Changing a nanobody against Diorhabda acylphosphatase-1-like protein

The target, acylphosphatase-1-like protein from Diorhabda: MAEKLISVEFEVFGRVQGVLFGRYMMKAAKYLQVRGLITNTHRHSVKGVIEGRSSSIESMKWWLRKQGSPFSYIALTIFTDEKEIDQYTYKSFKVRA

The starting nanobody, numbered sequentially like the target: QVQLVESGGALVQPGGSLRLSCAASGFTSRALNVRWYRQAPGKEREWVAGMDFIIEEKSYEDSVKGRFTISRDDARNTVYLQMNSLKPEDTAVYYCNVGPSSEYWGQGTQVTVSS

Predicted structure:
Amino acid sequence: MAEKLISVEFEVFGRVQGVLFGRYMMKAAKYLQVRGLITNTHRHSVKGVIEGRSSSIESMKWWLRKQGSPFSYIALTIFTDEKEIDQYTYKSFKVRA
Amino acid sequence: QVQLVESGGALVQPGGSLRLSCAASGFTSRALNVRWYRQAPGKEREWVAGMDFIIEEKSYEDSVKGRFTISRDDARNTVYLQMNSLKPEDTAVYYCNVGPSSEYWGQGTQVTVSS
Repeated sequence: MAEKLISVEFEVFGRVQGVLFGRYMMKAAKYLQVRGLITNTHRHSVKGVIEGRSSSIESMKWWLRKQGSPFSYIALTIFTDEKEIDQYTYKSFKVRA
Repeated sequence: QVQLVESGGALVQPGGSLRLSCAASGFTSRALNVRWYRQAPGKEREWVAGMDFIIEEKSYEDSVKGRFTISRDDARNTVYLQMNSLKPEDTAVYYCNVGPSSEYWGQGTQVTVSS
């Protein structure tokens, strides 16, 4: 019986721009088989969406709260609109400008 | 619920070798990293070695570099710490921590290096 497929939106605040946060998140997403999108905001944050099996999403949430990229500082991570989905809507994990 | 169980500790003579195991039960996804710690009697717990499995980077505390090696099972169920050229100063209880696991500490495994 397959795990649920989950979609959740995120925003991470702190020293998270200019520290390759998206590149490292893409590495983590590939490792965990998570799809979605990340982009810089006009404030001190990055935001996006992740889709994946529930266990992978929980691990990615941990990465977004506790690890980040090597030189980042995570002050706060917010998750919103968490829901079960029937199928992926992203083909991969992408970093957007 | 993730539980961490360290094993493989023993009494060995200086210059000997041991392989410690870190078994995690209750994992639902791949481990992200591992960190090994040790605590000698009357001392604070200290970091010994770690590996980030996402970027495949290993790091070691200076006094164990070249003597200790982190590895894992191909099936990714168990993480190991290979300890070679053991010295009396390596005597300690060894603990592992695996992300995204619980922050709880297990009982650890005792390594005693004695001539």

All structures and outcomes here are computed predictions, and none has been tested by experiment.

Is changing F to Y at position 53 likely to make the binder stickier toward the target?

Result: No, likely far less sticky. F53, in the binder's CDR2 loop, rests against target Y31, whereas the mutant has no dependable predicted placement on the target. Tyrosine adds only a hydroxyl, which may be costly to bury here. The starting design remains the parent sequence, the one each new mutant is built from and compared with.

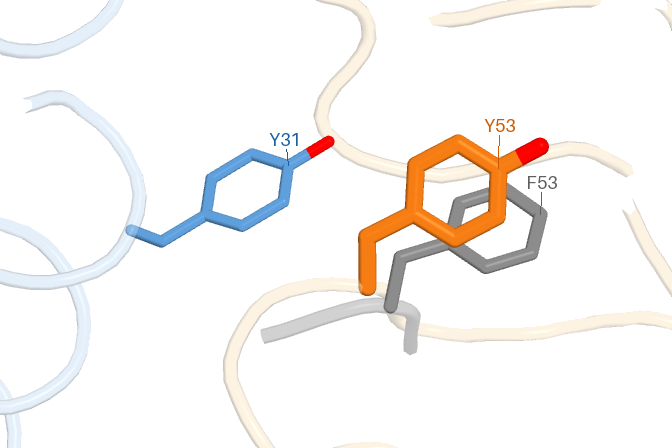
F to Y at position 53 beside target Y31, with the old side chain gray, the new one orange and target residues blue. Throughout, dashed lines are the polar contacts of just the one model drawn; the description keeps to bonds found in a majority of the models.

Is predicted binding preserved, improved, or reduced following T to K at position 28?

Result: Greatly reduced. T28, in CDR1, only grazes target E3 and S55, yet with lysine the binder finds no reliable position. Such faint contacts do not explain the loss. The change is dropped.

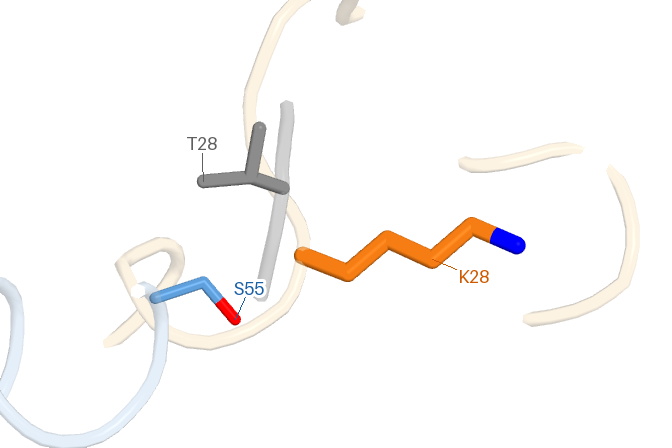
T to K at position 28, overlaid on the parent complex near target S55.

How do T to S at position 28, I to T at 55 and P to G at 100 alter the interaction?

Result: The predicted interaction is sharply diminished, and the docking becomes uncertain. In the parent sequence, I55 lies against target Y24, and P100 in CDR3 against target S59 and W62. Threonine and glycine offer less nonpolar surface, but no single change can be blamed. None is kept.

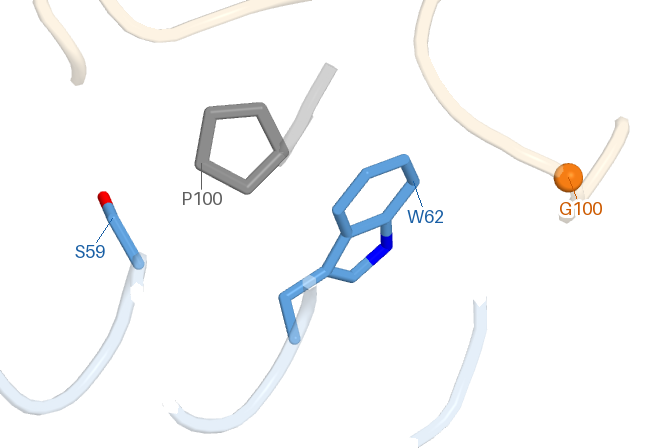
P to G at position 100, overlaid on the parent complex near target S59 and W62.

Are L to G at position 32, D to P at 52 and F to W at 53 likely to make the binder stickier?

Result: No, likely much less sticky, with no credible placement. Binder L32 normally nestles among target Y31, L32 and W62, while D52 hydrogen bonds to target Q67. Glycine removes the hydrophobic side chain, proline removes the carboxylate, and tryptophan needs more room beside target Y31. Any of these could hurt, and all are discarded.

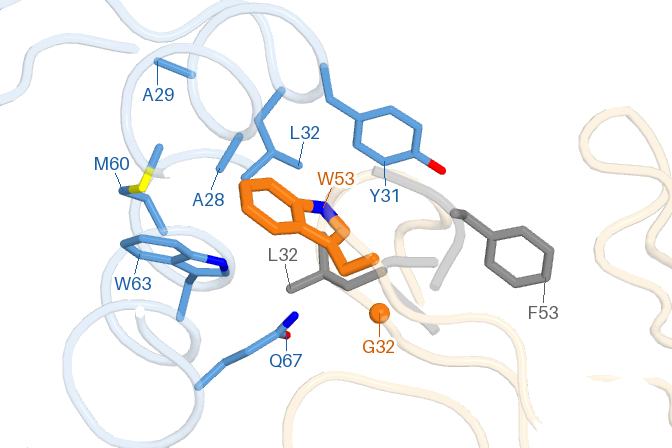
L to G at position 32 and F to W at 53, overlaid on the parent complex near target Y31, L32 and W63.

Is predicted binding preserved, improved, or reduced following F to Y at position 53, I to L at 54 and I to G at 55?

Result: Greatly reduced, and the fit is unresolved. These CDR2 positions cover a target helix, with I54 against K27, A28 and Y31, and I55 against Y24. Tyrosine at 53 is already damaging alone, so this mutant says little about the other changes. The parent sequence stands.

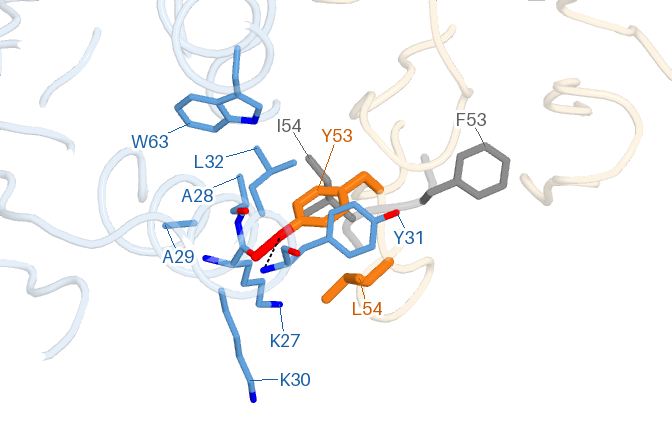
F to Y at position 53 and I to L at 54 near target K27, A28 and Y31.

How do R to K at position 30, L to F at 32 and I to L at 54 alter the interaction?

Result: The modelled interaction is strongly diminished, leaving no trustworthy arrangement. Binder R30 leans on target Y31 and hydrogen bonds to its backbone, and L32 and I54 touch the same tyrosine. Each change preserves charge or hydrophobicity but alters shape, which suggests that shape matters around this ring. None is retained.

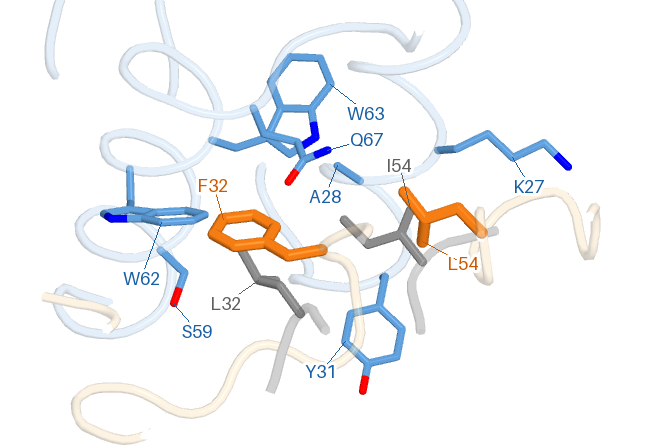
I to L at position 54 and L to F at 32 near target A28, Y31 and W62.

Are A to P at position 31, I to V at 54 and P to S at 100 likely to make the binder stickier?

Result: Yes, likely stickier. P31 keeps alanine's backbone hydrogen bond to target Y31, and V54 still covers target K27, A28 and Y31. S100 only brushes target S59 and W62, where proline sat closely. Binder L32 gains contact with target W63 and S101 with target E58, while framework R72 loses its hydrogen bond to target Y31. Proline may steady CDR1, but the credit cannot be divided. This mutant becomes the parent sequence.

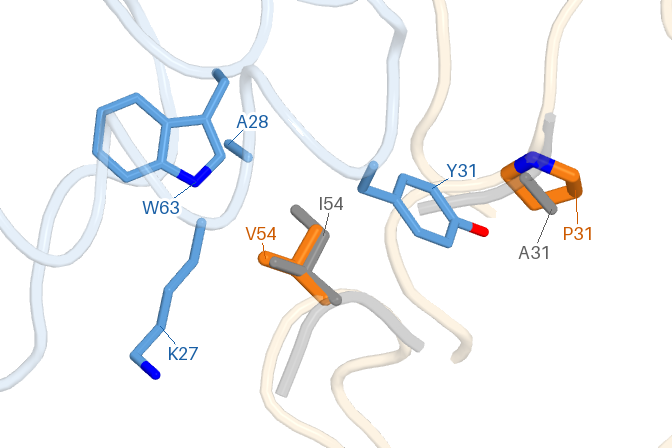
I to V at position 54 and A to P at 31 near target K27, A28, Y31 and W63.

Is predicted binding preserved, improved, or reduced following S to R at position 102?

Result: Improved. Like serine, arginine at this CDR3 position hardly reaches target W62. However, the binder's neighboring E103 now settles against that tryptophan as binder L32 leaves it. The benefit may be indirect, through the way the loop sits. R102 joins the parent sequence.

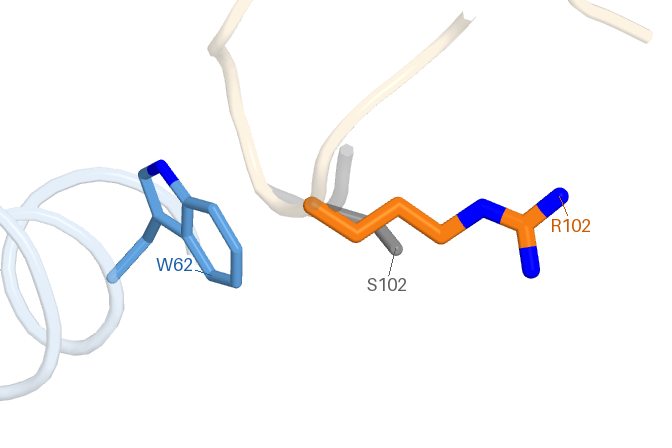
S to R at position 102 near target W62.

How do T to K at position 28, D to T at 52 and S to W at 101 alter the interaction?

Result: The predicted interaction is greatly diminished, with no convincing docking. Position 28 had only skimmed target S55, but D52 was hydrogen bonded to target Q67 and S101 sat against target E58. Losing the carboxylate or crowding CDR3 could each contribute. The changes are set aside.

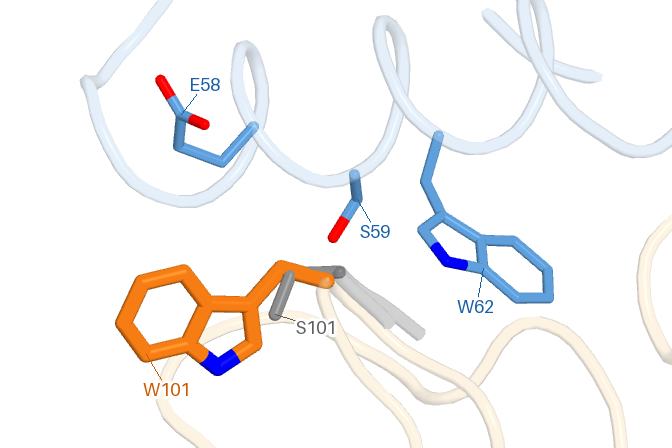
S to W at position 101 near target E58, S59 and W62.

Is P to Y at position 31 likely to make the binder stickier?

Result: No, likely far less sticky, and its location on the target becomes unclear. Binder P31 hydrogen bonds to target Y31 through its backbone. A large aromatic side chain may disturb the loop shape that presents this bond. Proline stays.

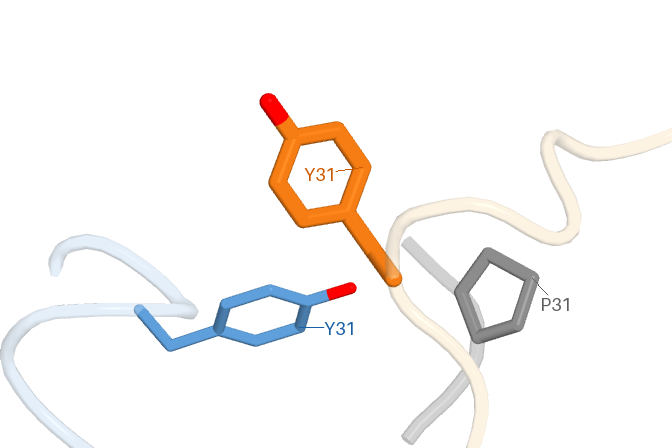
P to Y at position 31, overlaid on the parent complex near target Y31.

Is predicted binding preserved, improved, or reduced following R to L at position 102?

Result: Greatly reduced. Arginine's light touch on target W62 gives way to a leucine with no lasting contact. Binder L32 regains that tryptophan, but binder S29 loses its hydrogen bond to target S59. The effect seems to spread into CDR1, and this marginal position may suit a polar side chain better. Arginine stays.

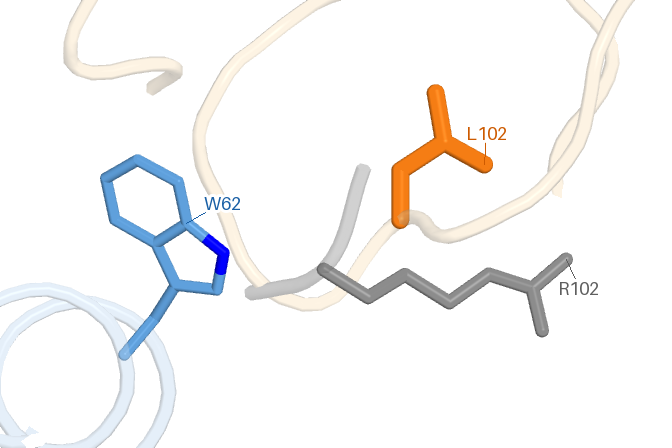
R to L at position 102 near target W62.

How does S to Y at position 101 alter the interaction?

Result: The predicted interaction is diminished. Tyrosine lies against target E58 just as serine does, but binder E103 loses its contact with target W62. The larger ring may nudge CDR3 out of place without finding a new partner. Serine is retained.

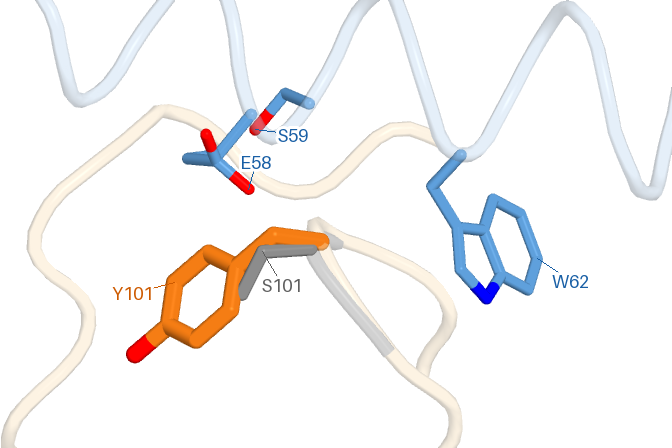
S to Y at position 101 near target E58, S59 and W62.

Are S to T at position 29, L to F at 32 and S to P at 100 likely to make the binder stickier?

Result: No, likely much less sticky, with no settled placement. In the parent sequence, S29 touches target S55 and hydrogen bonds to target S59, while binder L32 fits against target Y31, L32 and W63. Extra bulk could crowd either spot, and restoring proline at the lightly engaged position 100 could restrict CDR3. Their effects cannot be separated, and none is kept.

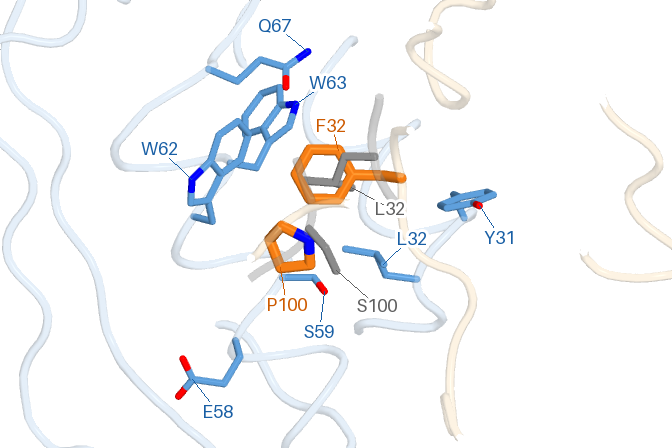
L to F at position 32 and S to P at 100 near target Y31, S59, W62 and W63.

Is predicted binding preserved, improved, or reduced following P to D at position 31?

Result: Greatly reduced. The backbone hydrogen bond to target Y31 fades to a glancing contact. The binder shifts, and its S29 loses hold of target S55 and S59. Aspartate brings charge and more backbone freedom, either of which may unsettle CDR1. The change is dropped.

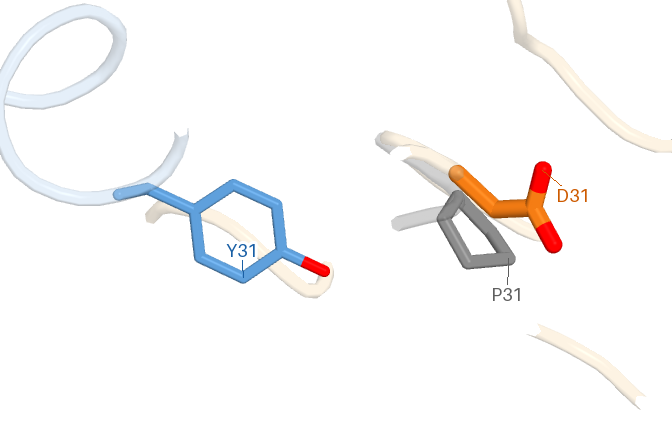
P to D at position 31 near target Y31.

How does G to A at position 99 alter the interaction?

Result: The predicted interaction is enhanced. Glycine in CDR3 scarcely reaches target W62, whereas alanine rests against it. Binder L32 also trades contact with target W63 for W62. The added methyl probably fills a small gap beside the tryptophan ring. A99 enters the parent sequence.

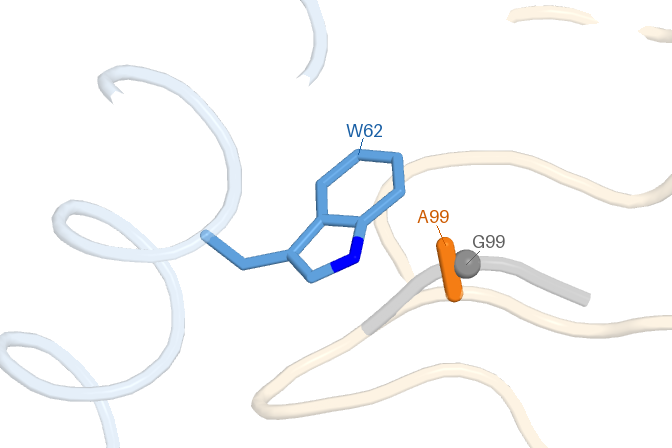
G to A at position 99 near target W62.

Are L to A at position 32, F to I at 53 and S to G at 101 likely to make the binder stickier?

Result: No, likely far less sticky, and the binder docks differently. A32 keeps none of leucine's contacts with target Y31, L32, S59 and W62. Position 53 moves from target Y31 to W62 and Q67, and position 101 leaves target E58 and S59 to make backbone hydrogen bonds with target Y73 and I74. Shrinking the central leucine is a plausible cause, though it is not isolated. The parent sequence is unchanged.

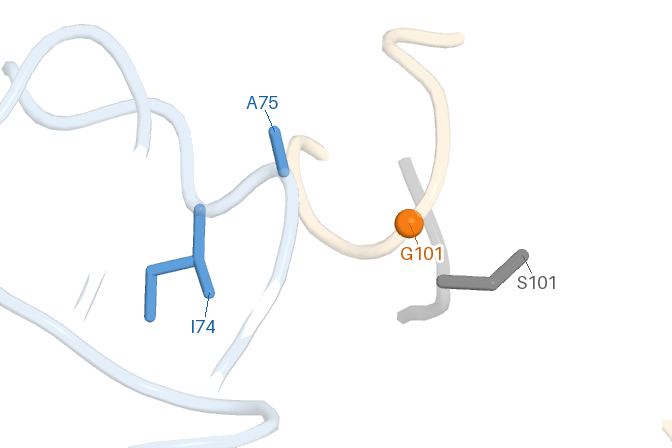
S to G at position 101 near target I74 and A75, with the parent overlaid on the mutant complex.

Is predicted binding preserved, improved, or reduced following T to K at position 28, F to L at 53 and K to T at 58?

Result: Improved. K28 grazes target S55 as threonine did, L53 touches target Y31 more lightly than phenylalanine, and binder position 58 still has no stable contact. Elsewhere, binder S29 gains a hydrogen bond to the backbone of target S55, and binder L32 recovers target W63. No one change can claim the gain. Lysine at 28 was damaging alone in the starting design, so its effect appears to depend on the surrounding sequence. All three changes are carried forward.

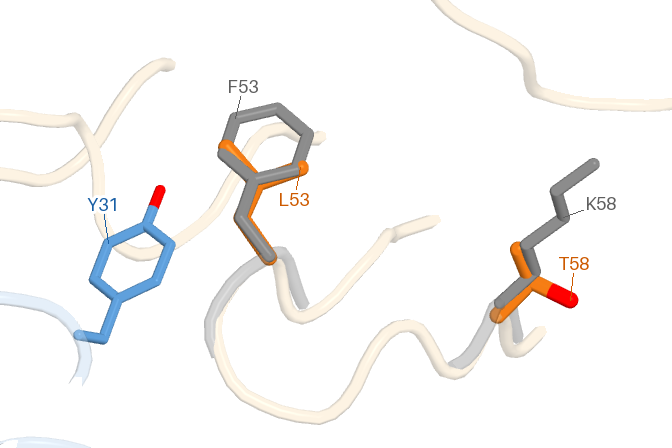
F to L at position 53 and K to T at 58, with target Y31.

How does R to L at position 30 alter the interaction?

Result: The modelled interaction is sharply diminished, and no reliable docking emerges. Arginine both lies along target Y31 and hydrogen bonds to its backbone. Leucine's side chain can offer nonpolar contact but no hydrogen bond, which may explain the loss. R30 stays.

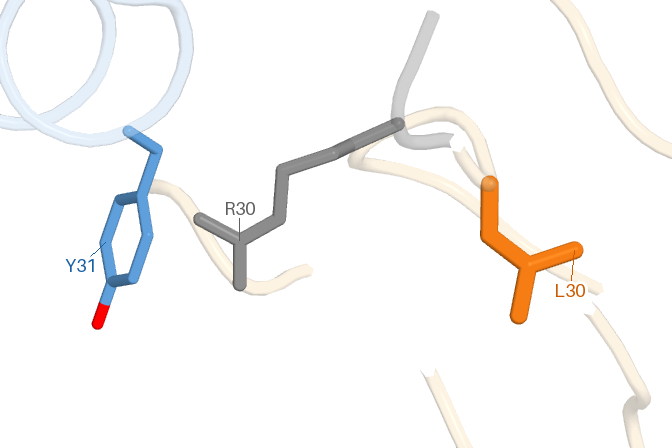
R to L at position 30 near target Y31.

Is P to E at position 31 likely to make the binder stickier?

Result: No, likely far less sticky. The binder shifts, and glutamate merely brushes target W62 and K66 in place of the backbone hydrogen bond to target Y31. Binder I55 gains contact with target K27, but S29 loses target S55 and S59. Alongside tyrosine and aspartate, this suggests that the position needs a compact, uncharged residue. Proline remains.

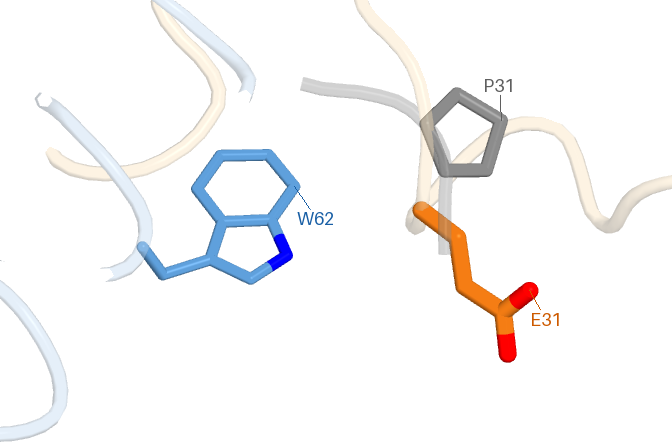
P to E at position 31 near target W62, with the parent overlaid on the mutant complex.

The best design overall carries K28, P31, L53, V54, T58, A99, S100 and R102. It is predicted to bind far better than the starting design, with a confidently modelled interface.

Its sequence: QVQLVESGGALVQPGGSLRLSCAASGFKSRPLNVRWYRQAPGKEREWVAGMDLVIEETSYEDSVKGRFTISRDDARNTVYLQMNSLKPEDTAVYYCNVASSREYWGQGTQVTVSS

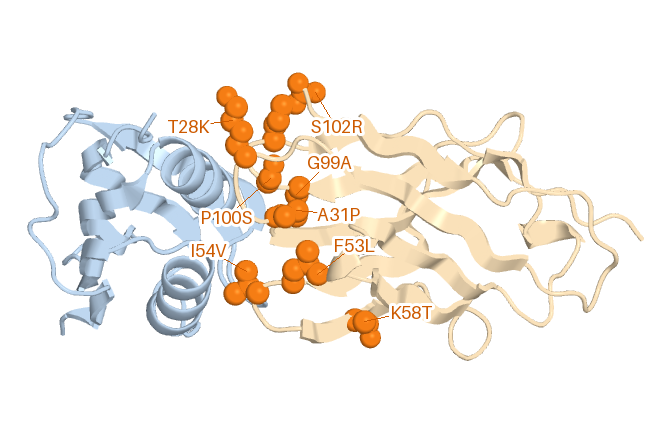
The final complex, with the target pale blue, the binder pale orange and the side chains that differ from the start as orange spheres.

The predictions favor a binder that fits closely over the target's helical surface around Y31 and W62. In CDR1, they favor S29 for hydrogen bonds to target S55 and S59, arginine at 30 against target Y31, and a compact residue such as proline at 31. Leucine at 32 supplies the hydrophobic center among target Y31, L32, W62 and W63. The binder's polar N33 and D52 hydrogen bond to target Q67, while its aliphatic V54 and I55 cover target Y24, K27, A28 and Y31. In CDR3, the predictions favor alanine at 99 and E103 against target W62, a small serine at 101 beside target E58, and arginine at 102.

Single changes argue against leucine at 30 or 102, tyrosine at 53 or 101, and bulky or acidic residues at 31. Resizing binder L32 or replacing D52 also looks risky, although those changes were tried only in combinations.